User: The target is a phosphopantetheine-binding protein from Paenibacillus.

Target sequence: MAVGVELEDLVQIVTSVLKTEEMPIDELHEDTDLRNYNLSSITAVELIVAVEERYDIIVPEDDLMIENVNTIHKLRQLISKYMTD

Starting antibody Fv, with VH and VL each numbered sequentially: VH: EVQLVESGGGLVQPGGSLRLSCAASGFTFSDYRMHWVRQAPGKGLEWVASIFPGFGRTSYADSVKGRFTISADTSKNTAYLQMNSLRAEDTAVYYCARLRRQSGSYWGQGTLVTVSS VL: DIQMTQSPSSLSASVGDRVTITCRASQSIRFYLAWYQQKPGKAPKLLIYSASTLQSGVPSRFSGSRSGTDFTLTISSLQPEDFATYYCQQLYSNSYTFGQGTKVEIK

Structure prediction before any mutation:
């Protein structure tokens, strides 16, 4: 079964980790700056760990930077980089 | 609430086969890696195998490779451990577990497998 | 496979004692380490995840720390219900290995 990285799934992960589930879903799109929605150095680590577990990947330490995950677009790119099989 | 219920344990002769089941509930089964962990009487915990049901990705401890097969049926929210070519050293309580890097790791009650002639 | 070397294998202690248990990973596992408590006849119970984060419902006398590949579980003031066996587990690689365990017994 091919598994894509769908916007809906990423939005669910992001809202759960950043505790923004009360925010309208339509405010979270590919280019939304997540730093405006509780992304911090601490929650960026939590977000990366959640993504690693959900997509069964390991993100190298060199890529564990908030600027690599501060939008859903970047988060998808990070996931796709390590999910190739 | 998350529940994991193992079944299928019992007495089996060396060289025999047994299939363990782990019925899961309270979470989206396909999204979490499931594990089998065993504990021989009086001994420590030994990780045996895992599966990520949504991707079908598996891994095994060296001690069981080629003899044990982990699988999952997402329509039944159930993980399985097929154990073949059983040896006396496979005697243990077998736990099913959902183990996480973050909060929310859960264990079943365990099922006893005894391999003895 | 990543080896987890846990020490000591057993210790004796009195109620009120500070207890320290260590785990060393054979390579970097970042902070992907869990600590479990197990009592006879029971499944393990999660105490600490992500090396230092306390699981909900676990008393604050339990704490975890990391220095490189060295991880420590500390019980600041041992209570009667804390006499059990403790295990570390790495969740970094796909081999998910446990330490050998530490039995904490009444002195």
């Amino acid at each position: 079964m091919a598994v894509g990285v769908e916007l809906e799934d990423l939005v669910q992960i992001v809202t759960s980790v950043l505790k923004t589930e009360e925010m309208p879903i339509d405010e979270l799109h590919e280019d939304t700056d997540l730093r405006n929605y509780n992304l911090s150095s601490i929650t960026a680590v939590e977000l990366i760990v959640a993504v690693e577990e959900r997509y069964d990947i390991i993100v190298p330490e060199d890529d564990l930077m908030i600027e690599n995950v501060n939008t859903i677009h970047k988060l998808r790119q990070l996931i796709s980089k390590y999910m190739t099989d | 609430e998350v529940q994991l219920v193992e079944s299928g344990g019992g007495l089996v002769q060396p060289g025999g086969s047994l299939r363990l089941s782990c019925a899961a509930s309270g979470f989206t089964f396909s999204d979490y890696r499931m594990h089998w962990v065993r504990q021989a009487p009086g001994k420590g915990l030994e990780w045996v195998a895992s599966i990520f049901p949504g991707f079908g990705r598996t891994s095994y401890a060296d001690s069981v490779k080629g003899r044990f097969t982990i699988s999952a049926d997402t329509s039944k929210n159930t993980a399985y451990l097929q154990m073949n070519s059983l040896r006396a050293e496979d005697t243990a309580v077998y736990y099913c577990a959902r183990l996480r890097r973050q909060s929310g790791s859960y264990w079943g009650q365990g099922t006893l497998v005894t391999v003895s002639s | 496979d990543i080896q987890m070397t846990q020490s000591p294998s057993s210790l004796s202690a009195s109620v009120g004692d500070r207890v320290t248990i260590t785990c060393r990973a054979s390579q970097s596992i970042r902070f992907y380490l869990a600590w479990y408590q197990q009592k006879p006849g029971k499944a393990p119970k999660l105490l600490i995840y992500s090396a230092s984060t306390l699981q909900s419902g676990v008393p604050s006398r339990f704490s975890g720390s990391r220095s490189g590949t060295d991880f420590t579980l500390t019980i600041s003031s041992l209570q009667p219900e804390d006499f059990a066996t403790y295990y570390c587990q790495q969740l970094y690689s796909n081999s998910y290995t446990f330490g050998q365990g530490t039995k904490v017994e009444i002195k």

All structures and binding effects here are computed estimates, untested by experiment.

In the first step, would VH F52Y hurt binding? F52 rests against target R54 and D56.

Expert: Yes, it's predicted to hurt badly, so the starting design remains the incumbent. The variant has no reliable pose to show why an added hydroxyl costs so much.

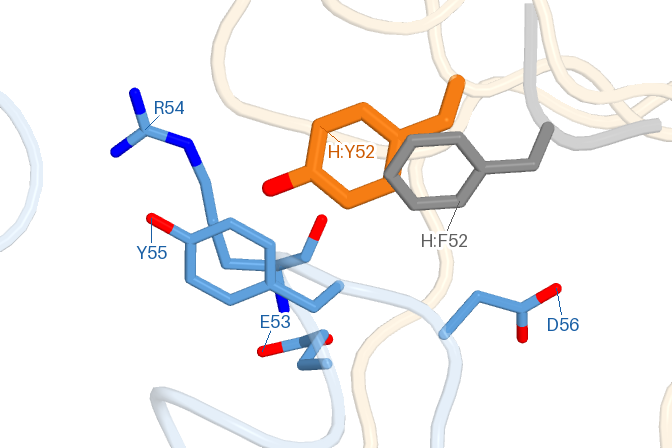
VH F52Y beside target E53, R54, Y55 and D56, with the old side chain gray, the new one orange and target residues blue. These views use one predicted model apiece and draw its polar contacts as dashes; the text goes by what most predictions agree on, which may be fewer bonds.

User: What happens with VH D31W plus VL F31W? VH D31 forms a salt bridge with target R54, and VL F31 touches target V45 and V49.

Expert: Predicted binding goes up, and both edits enter the incumbent. VH W31 spreads across target D9, Q12, I13 and R54, while VL W31 meets target V45 and L64. The broad rings probably bury enough surface to outweigh the lost salt bridge, though neither edit can be credited alone.

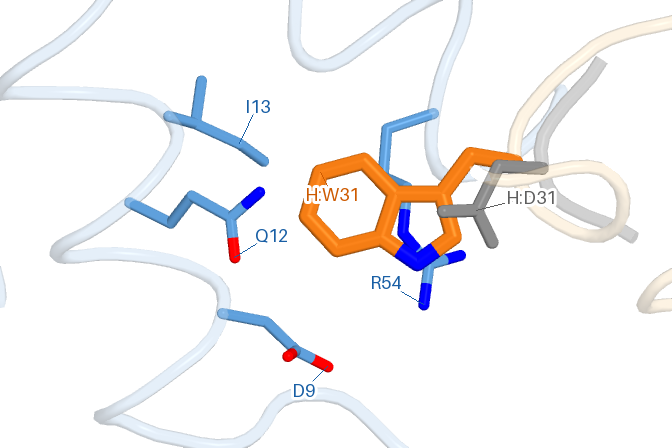
VH D31W with target D9, Q12, I13 and R54.

User: Gain, loss or no change from VH F52H, VH L99H and VL Y32W? VH F52 contacts target E53, R54 and D56, and VH L99 grazes target E53. VL Y32 touches target V49 and hydrogen-bonds to E52.

Expert: A predicted loss. VH H52 hydrogen-bonds to the target backbone at E53 and R54, but VH H99 makes no lasting contact. VL W32 keeps target V49 and gives up the E52 bond, which may be part of the cost.

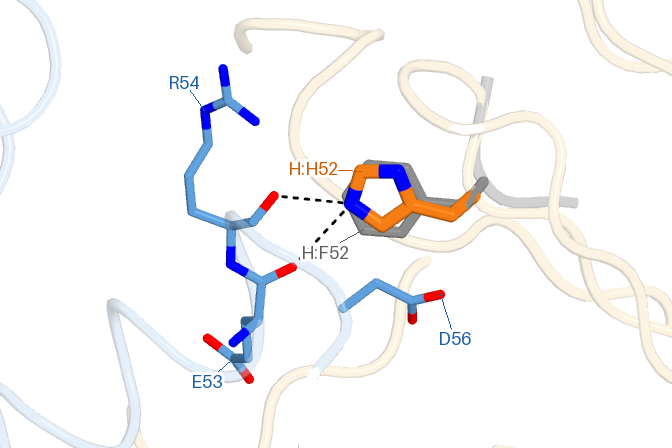
VH F52H with target E53, R54 and D56.

User: Report the expected outcome of VH Q102W. Q102 lies against target V49.

Expert: Likely far weaker than the incumbent. W102 touches target E46 and V49, but VH W31 loses target I13. Extra bulk against this helix may disturb the fit elsewhere.

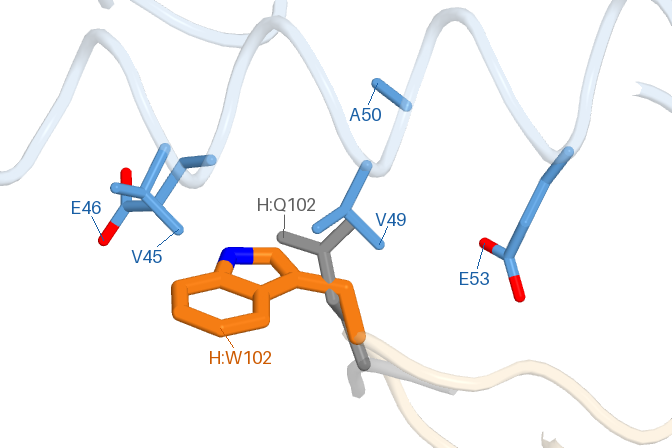
VH Q102W with target V45, E46, V49, A50 and E53.

User: Would VH R57Y be preferred over the incumbent? R57 holds target D56 through a salt bridge and a backbone hydrogen bond.

Expert: No, the incumbent is predicted to bind better. Y57 lies against target M83 and T84 in a shifted pose, and VH W31 leaves target D9, Q12 and I13. The charge pair probably helps position the antibody.

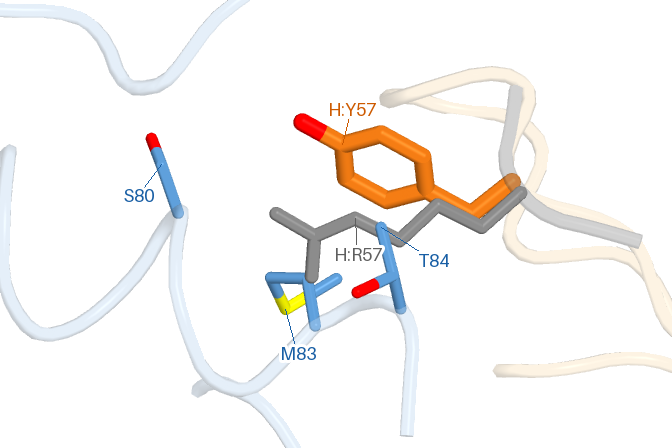
VH R57Y with target S80, M83 and T84, the old binder overlaid on the new pose.

User: Would VH W31N, F52K and R100H together hurt? W31 covers target D9, Q12, I13 and R54, F52 touches target E53, R54 and D56, and R100 pairs with target E53.

Expert: Yes, severely in the prediction, with no dependable pose. Two aromatic surfaces and a salt-bridging arginine go at once, so no single cause can be identified.

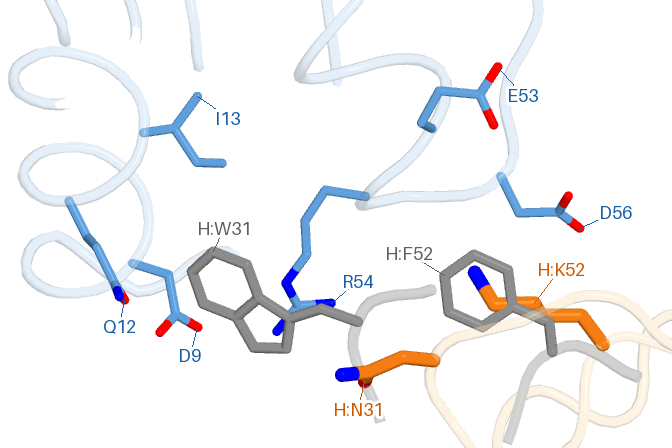
VH W31N and F52K with target D9, Q12, I13, E53, R54 and D56.

User: What happens with VH R33W and R101L? R33 pairs with target D56. R101 pairs with target E52, lies along V49 and E53, and hydrogen-bonds to E53 through its own backbone.

Expert: Binding likely drops sharply. The pose is uncertain, but trading two positive charges for hydrophobic groups plausibly suits this acidic surface poorly.

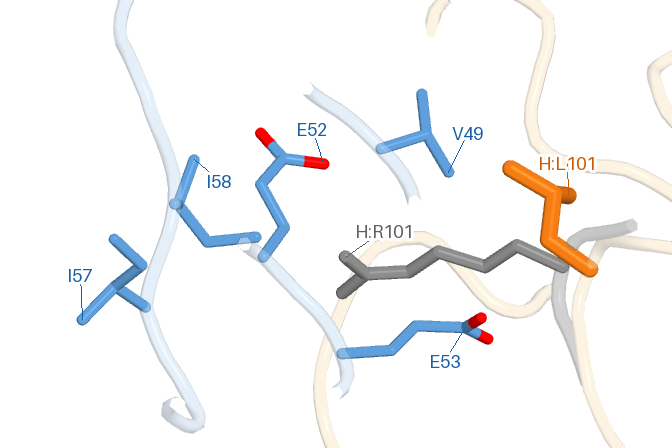
VH R101L with target V49, E52, E53, I57 and I58, the variant overlaid on the earlier pose.

User: Gain, loss or no change from VH F52W, F55L and R57N? On the target, F52 touches E53, R54 and D56, F55 touches Y55, D56 and M83, and R57 pairs with D56.

Expert: A large predicted loss. The pose moves, and all three new residues contact target M83. As with VH R57Y, VH W31 loses target D9, Q12 and I13, so removing the arginine may contribute again.

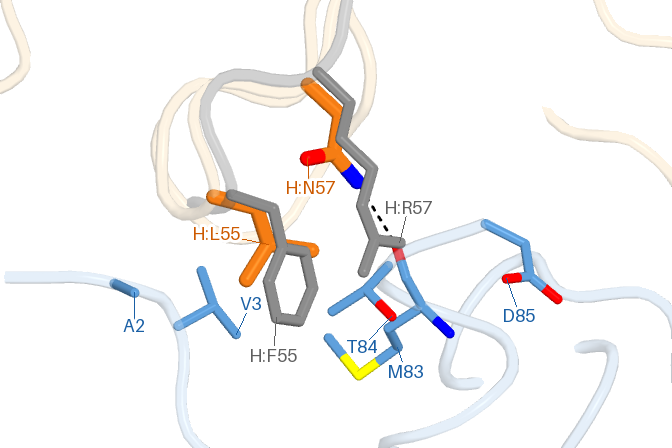
VH F55L and R57N with target A2, V3, M83, T84 and D85, the old binder overlaid on the new pose.

User: What is expected of VH R57K with VL Y32N and Y92N? VH R57 pairs with target D56, VL Y32 contacts target V49 and E52, and VL Y92 rests on target I58.

Expert: Binding is likely much impaired, and no clear pose emerges. Lysine keeps the charge, but the two asparagines offer little cover for hydrophobic target residues. Any of the three could be responsible.

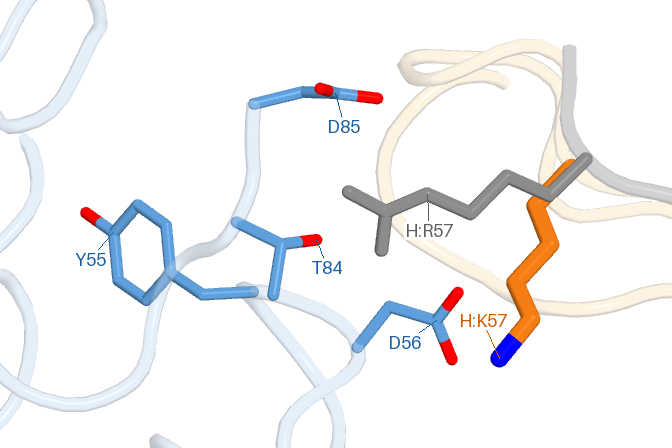
VH R57K with target Y55, D56, T84 and D85, the variant overlaid on the earlier pose.

User: Would VH Q102R, replacing the glutamine against target V49, beat the incumbent?

Expert: No, the incumbent is predicted to be far better. R102 only brushes target V49 and E53, the pose shifts, and VH R101 loses target V49. Both larger replacements fare poorly here, suggesting limited room.

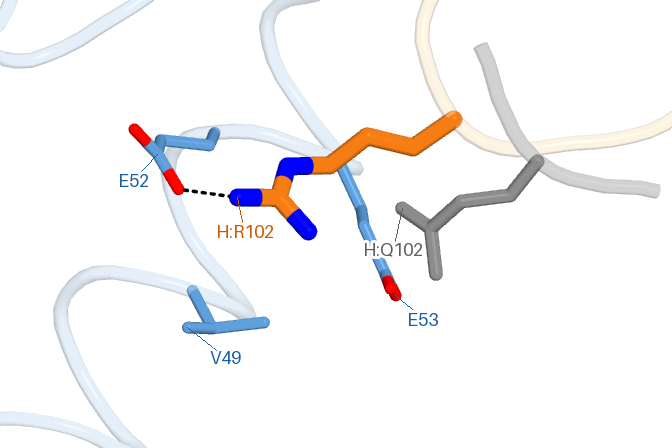
VH Q102R with target V49, E52 and E53, the old binder overlaid on the new pose.

User: Would VH F55A hurt? F55 sits against target Y55, D56 and M83.

Expert: No, it should help, according to the prediction, and it joins the incumbent. A55 merely skims target M1 and V3. VH F52 gains target Y55 and VH R100 settles against target E53, although VH R57 loses its backbone bond to target D56. Removing the ring may let its neighbors fit better.

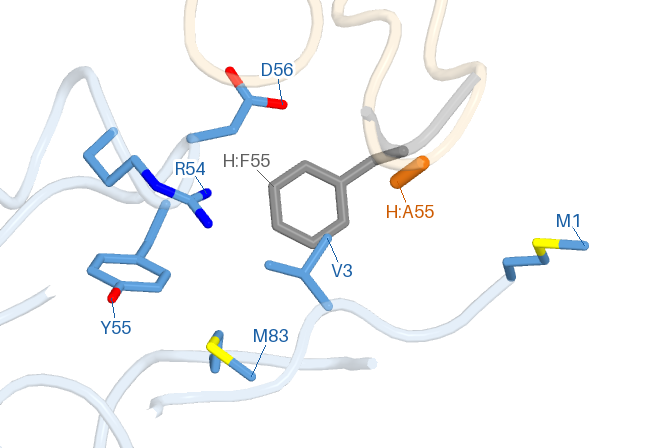
VH F55A with target M1, V3, R54, Y55, D56 and M83.

User: What happens with VH F52R, VH R100T and VL Y92S? These positions contact target R54 through D56, E53 and I58, respectively.

Expert: Predicted binding falls steeply. With no trustworthy pose, the loss of two rings and the salt bridge to target E53 is only a possible explanation.

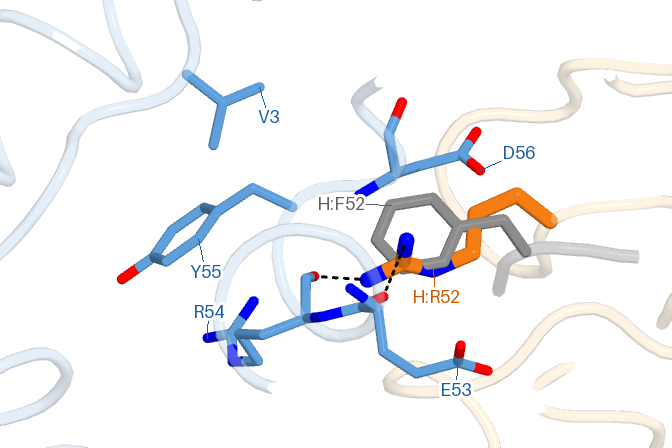
VH F52R with target V3, E53, R54, Y55 and D56.

User: Gain, loss or no change from VH R100S with VL Y32R and Y92D? VH R100 pairs with target E53, VL Y32 contacts target V49 and E52, and VL Y92 touches target I58.

Expert: A heavy predicted loss, without a settled pose. Charged side chains probably make poor partners for target V49 and I58, and serine cannot replace the salt bridge.

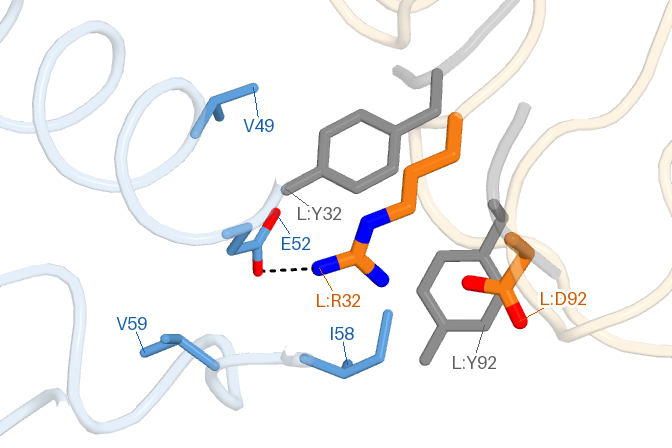
VL Y32R and Y92D with target V49, E52, I58 and V59.

User: Report the expected outcome of VH R101S plus VL Y92R. VH R101 engages target V49, E52 and E53, while VL Y92 covers target I58.

Expert: Likely far below the incumbent, with the pose unresolved. Serine lacks arginine's reach and charge, and the new VL arginine may suit target I58 poorly.

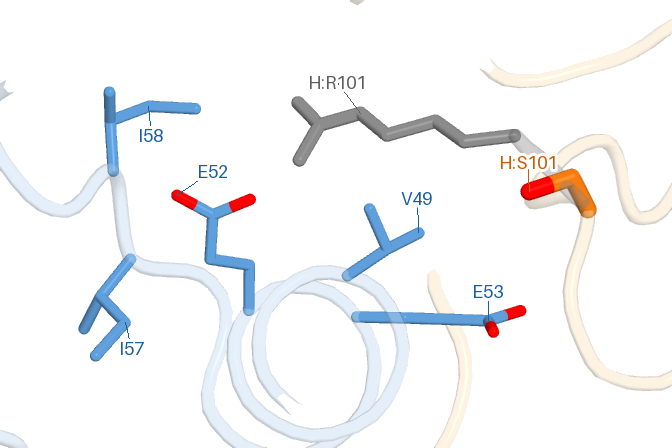
VH R101S with target V49, E52, E53, I57 and I58.

User: Would VH F52Y, VH R100K and VL Y92F together be preferred? VH F52 touches target R54, Y55 and D56, VH R100 pairs with target E53, and VL Y92 touches target I58.

Expert: Yes, this variant is predicted to bind better and becomes the incumbent. VH Y52 keeps the ring contacts and hydrogen-bonds to the side chain and backbone of target R54. VH K100 touches target E53 without a salt bridge, VL F92 retains target I58, and VH Y32 gains target E53 and R54.

VH F52Y alone fared badly in the first step, so context seems to matter. VH F55A may have made room for it, but other edits differ too.

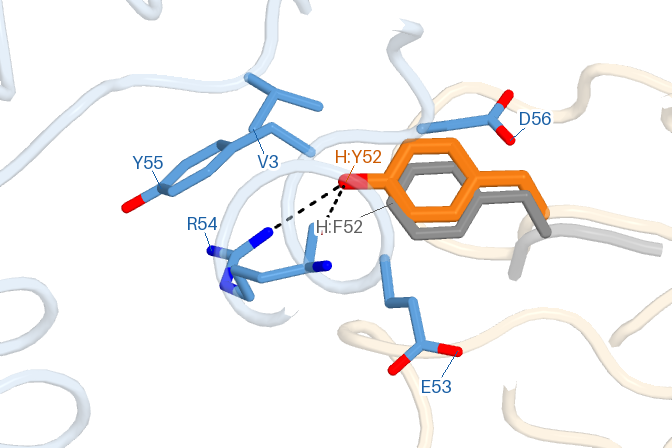
VH F52Y with target V3, E53, R54, Y55 and D56.

User: Would VL R30N hurt? R30 pairs with target E52, hydrogen-bonds to the V59 backbone and touches E61.

Expert: Yes, it's predicted to hurt. N30 hardly reaches target V59 and E61. VL R66 gains a salt bridge to target E61, but that apparently cannot make up for the long, charged side chain.

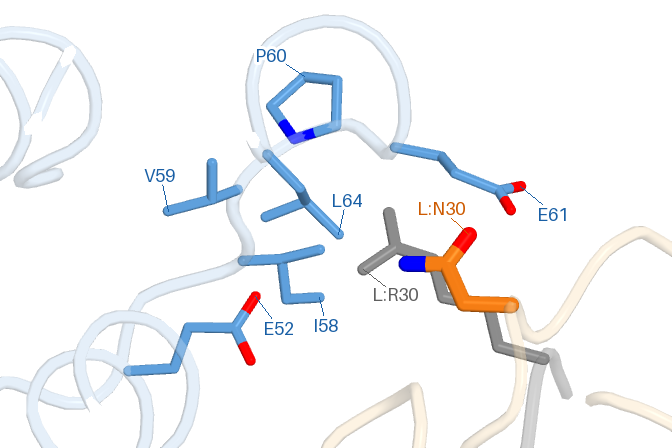
VL R30N with target E52, I58, V59, P60, E61 and L64.

User: What happens with VH W31G, R33G and Y52F? W31 covers target D9, Q12, I13 and R54, R33 pairs with target D56, and Y52 bonds to target R54 while touching Y55 and D56.

Expert: Binding likely goes down a long way. G31 just grazes target R54, G33 has no stable contact, and F52 keeps only target D56. Packing, a salt bridge and hydrogen bonds disappear together, and each may contribute.

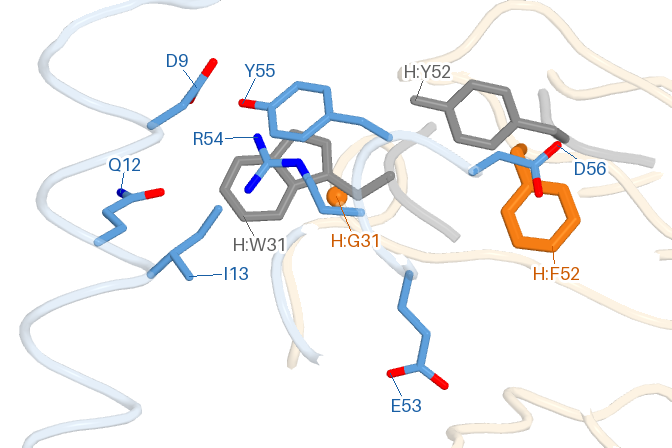
VH Y52F and W31G with target D9, Q12, I13, E53, R54, Y55 and D56.

User: Which design is best overall, and what does this target want?

Expert: The best carries VH D31W, F52Y, F55A and R100K with VL F31W and Y92F. It is predicted to bind far better than the start, with a confidently modeled interface.

Its sequence: VH: EVQLVESGGGLVQPGGSLRLSCAASGFTFSWYRMHWVRQAPGKGLEWVASIYPGAGRTSYADSVKGRFTISADTSKNTAYLQMNSLRAEDTAVYYCARLKRQSGSYWGQGTLVTVSS VL: DIQMTQSPSSLSASVGDRVTITCRASQSIRWYLAWYQQKPGKAPKLLIYSASTLQSGVPSRFSGSRSGTDFTLTISSLQPEDFATYYCQQLFSNSYTFGQGTKVEIK

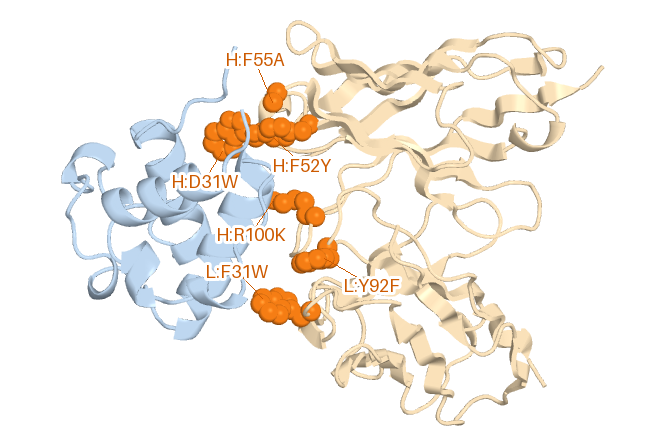
The whole final complex, with the target pale blue, the binder pale orange and side chains changed from the start as orange spheres.

The predictions favor arginines facing the target's acidic residues: VH R33 and R57 at D56, and VH R101 and VL R30 at E52. Single edits support VH R57 and VL R30, while the other two change only in combinations.

They also favor aromatic cover: VH W31 over target I13 and R54, VL W31 over V45 and L64, VL Y32 over V49, and VL F92 over I58. Tyrosine at VH 52 adds hydrogen bonds to target R54 in the final context, with lysine accepted at VH 100 beside target E53.

The modeled preference is for alanine at VH 55 and glutamine at VH 102. It runs against enlarging VH 102, removing the salt bridges to target E52 and D56, and combinations that swap the contacting rings for small or charged side chains.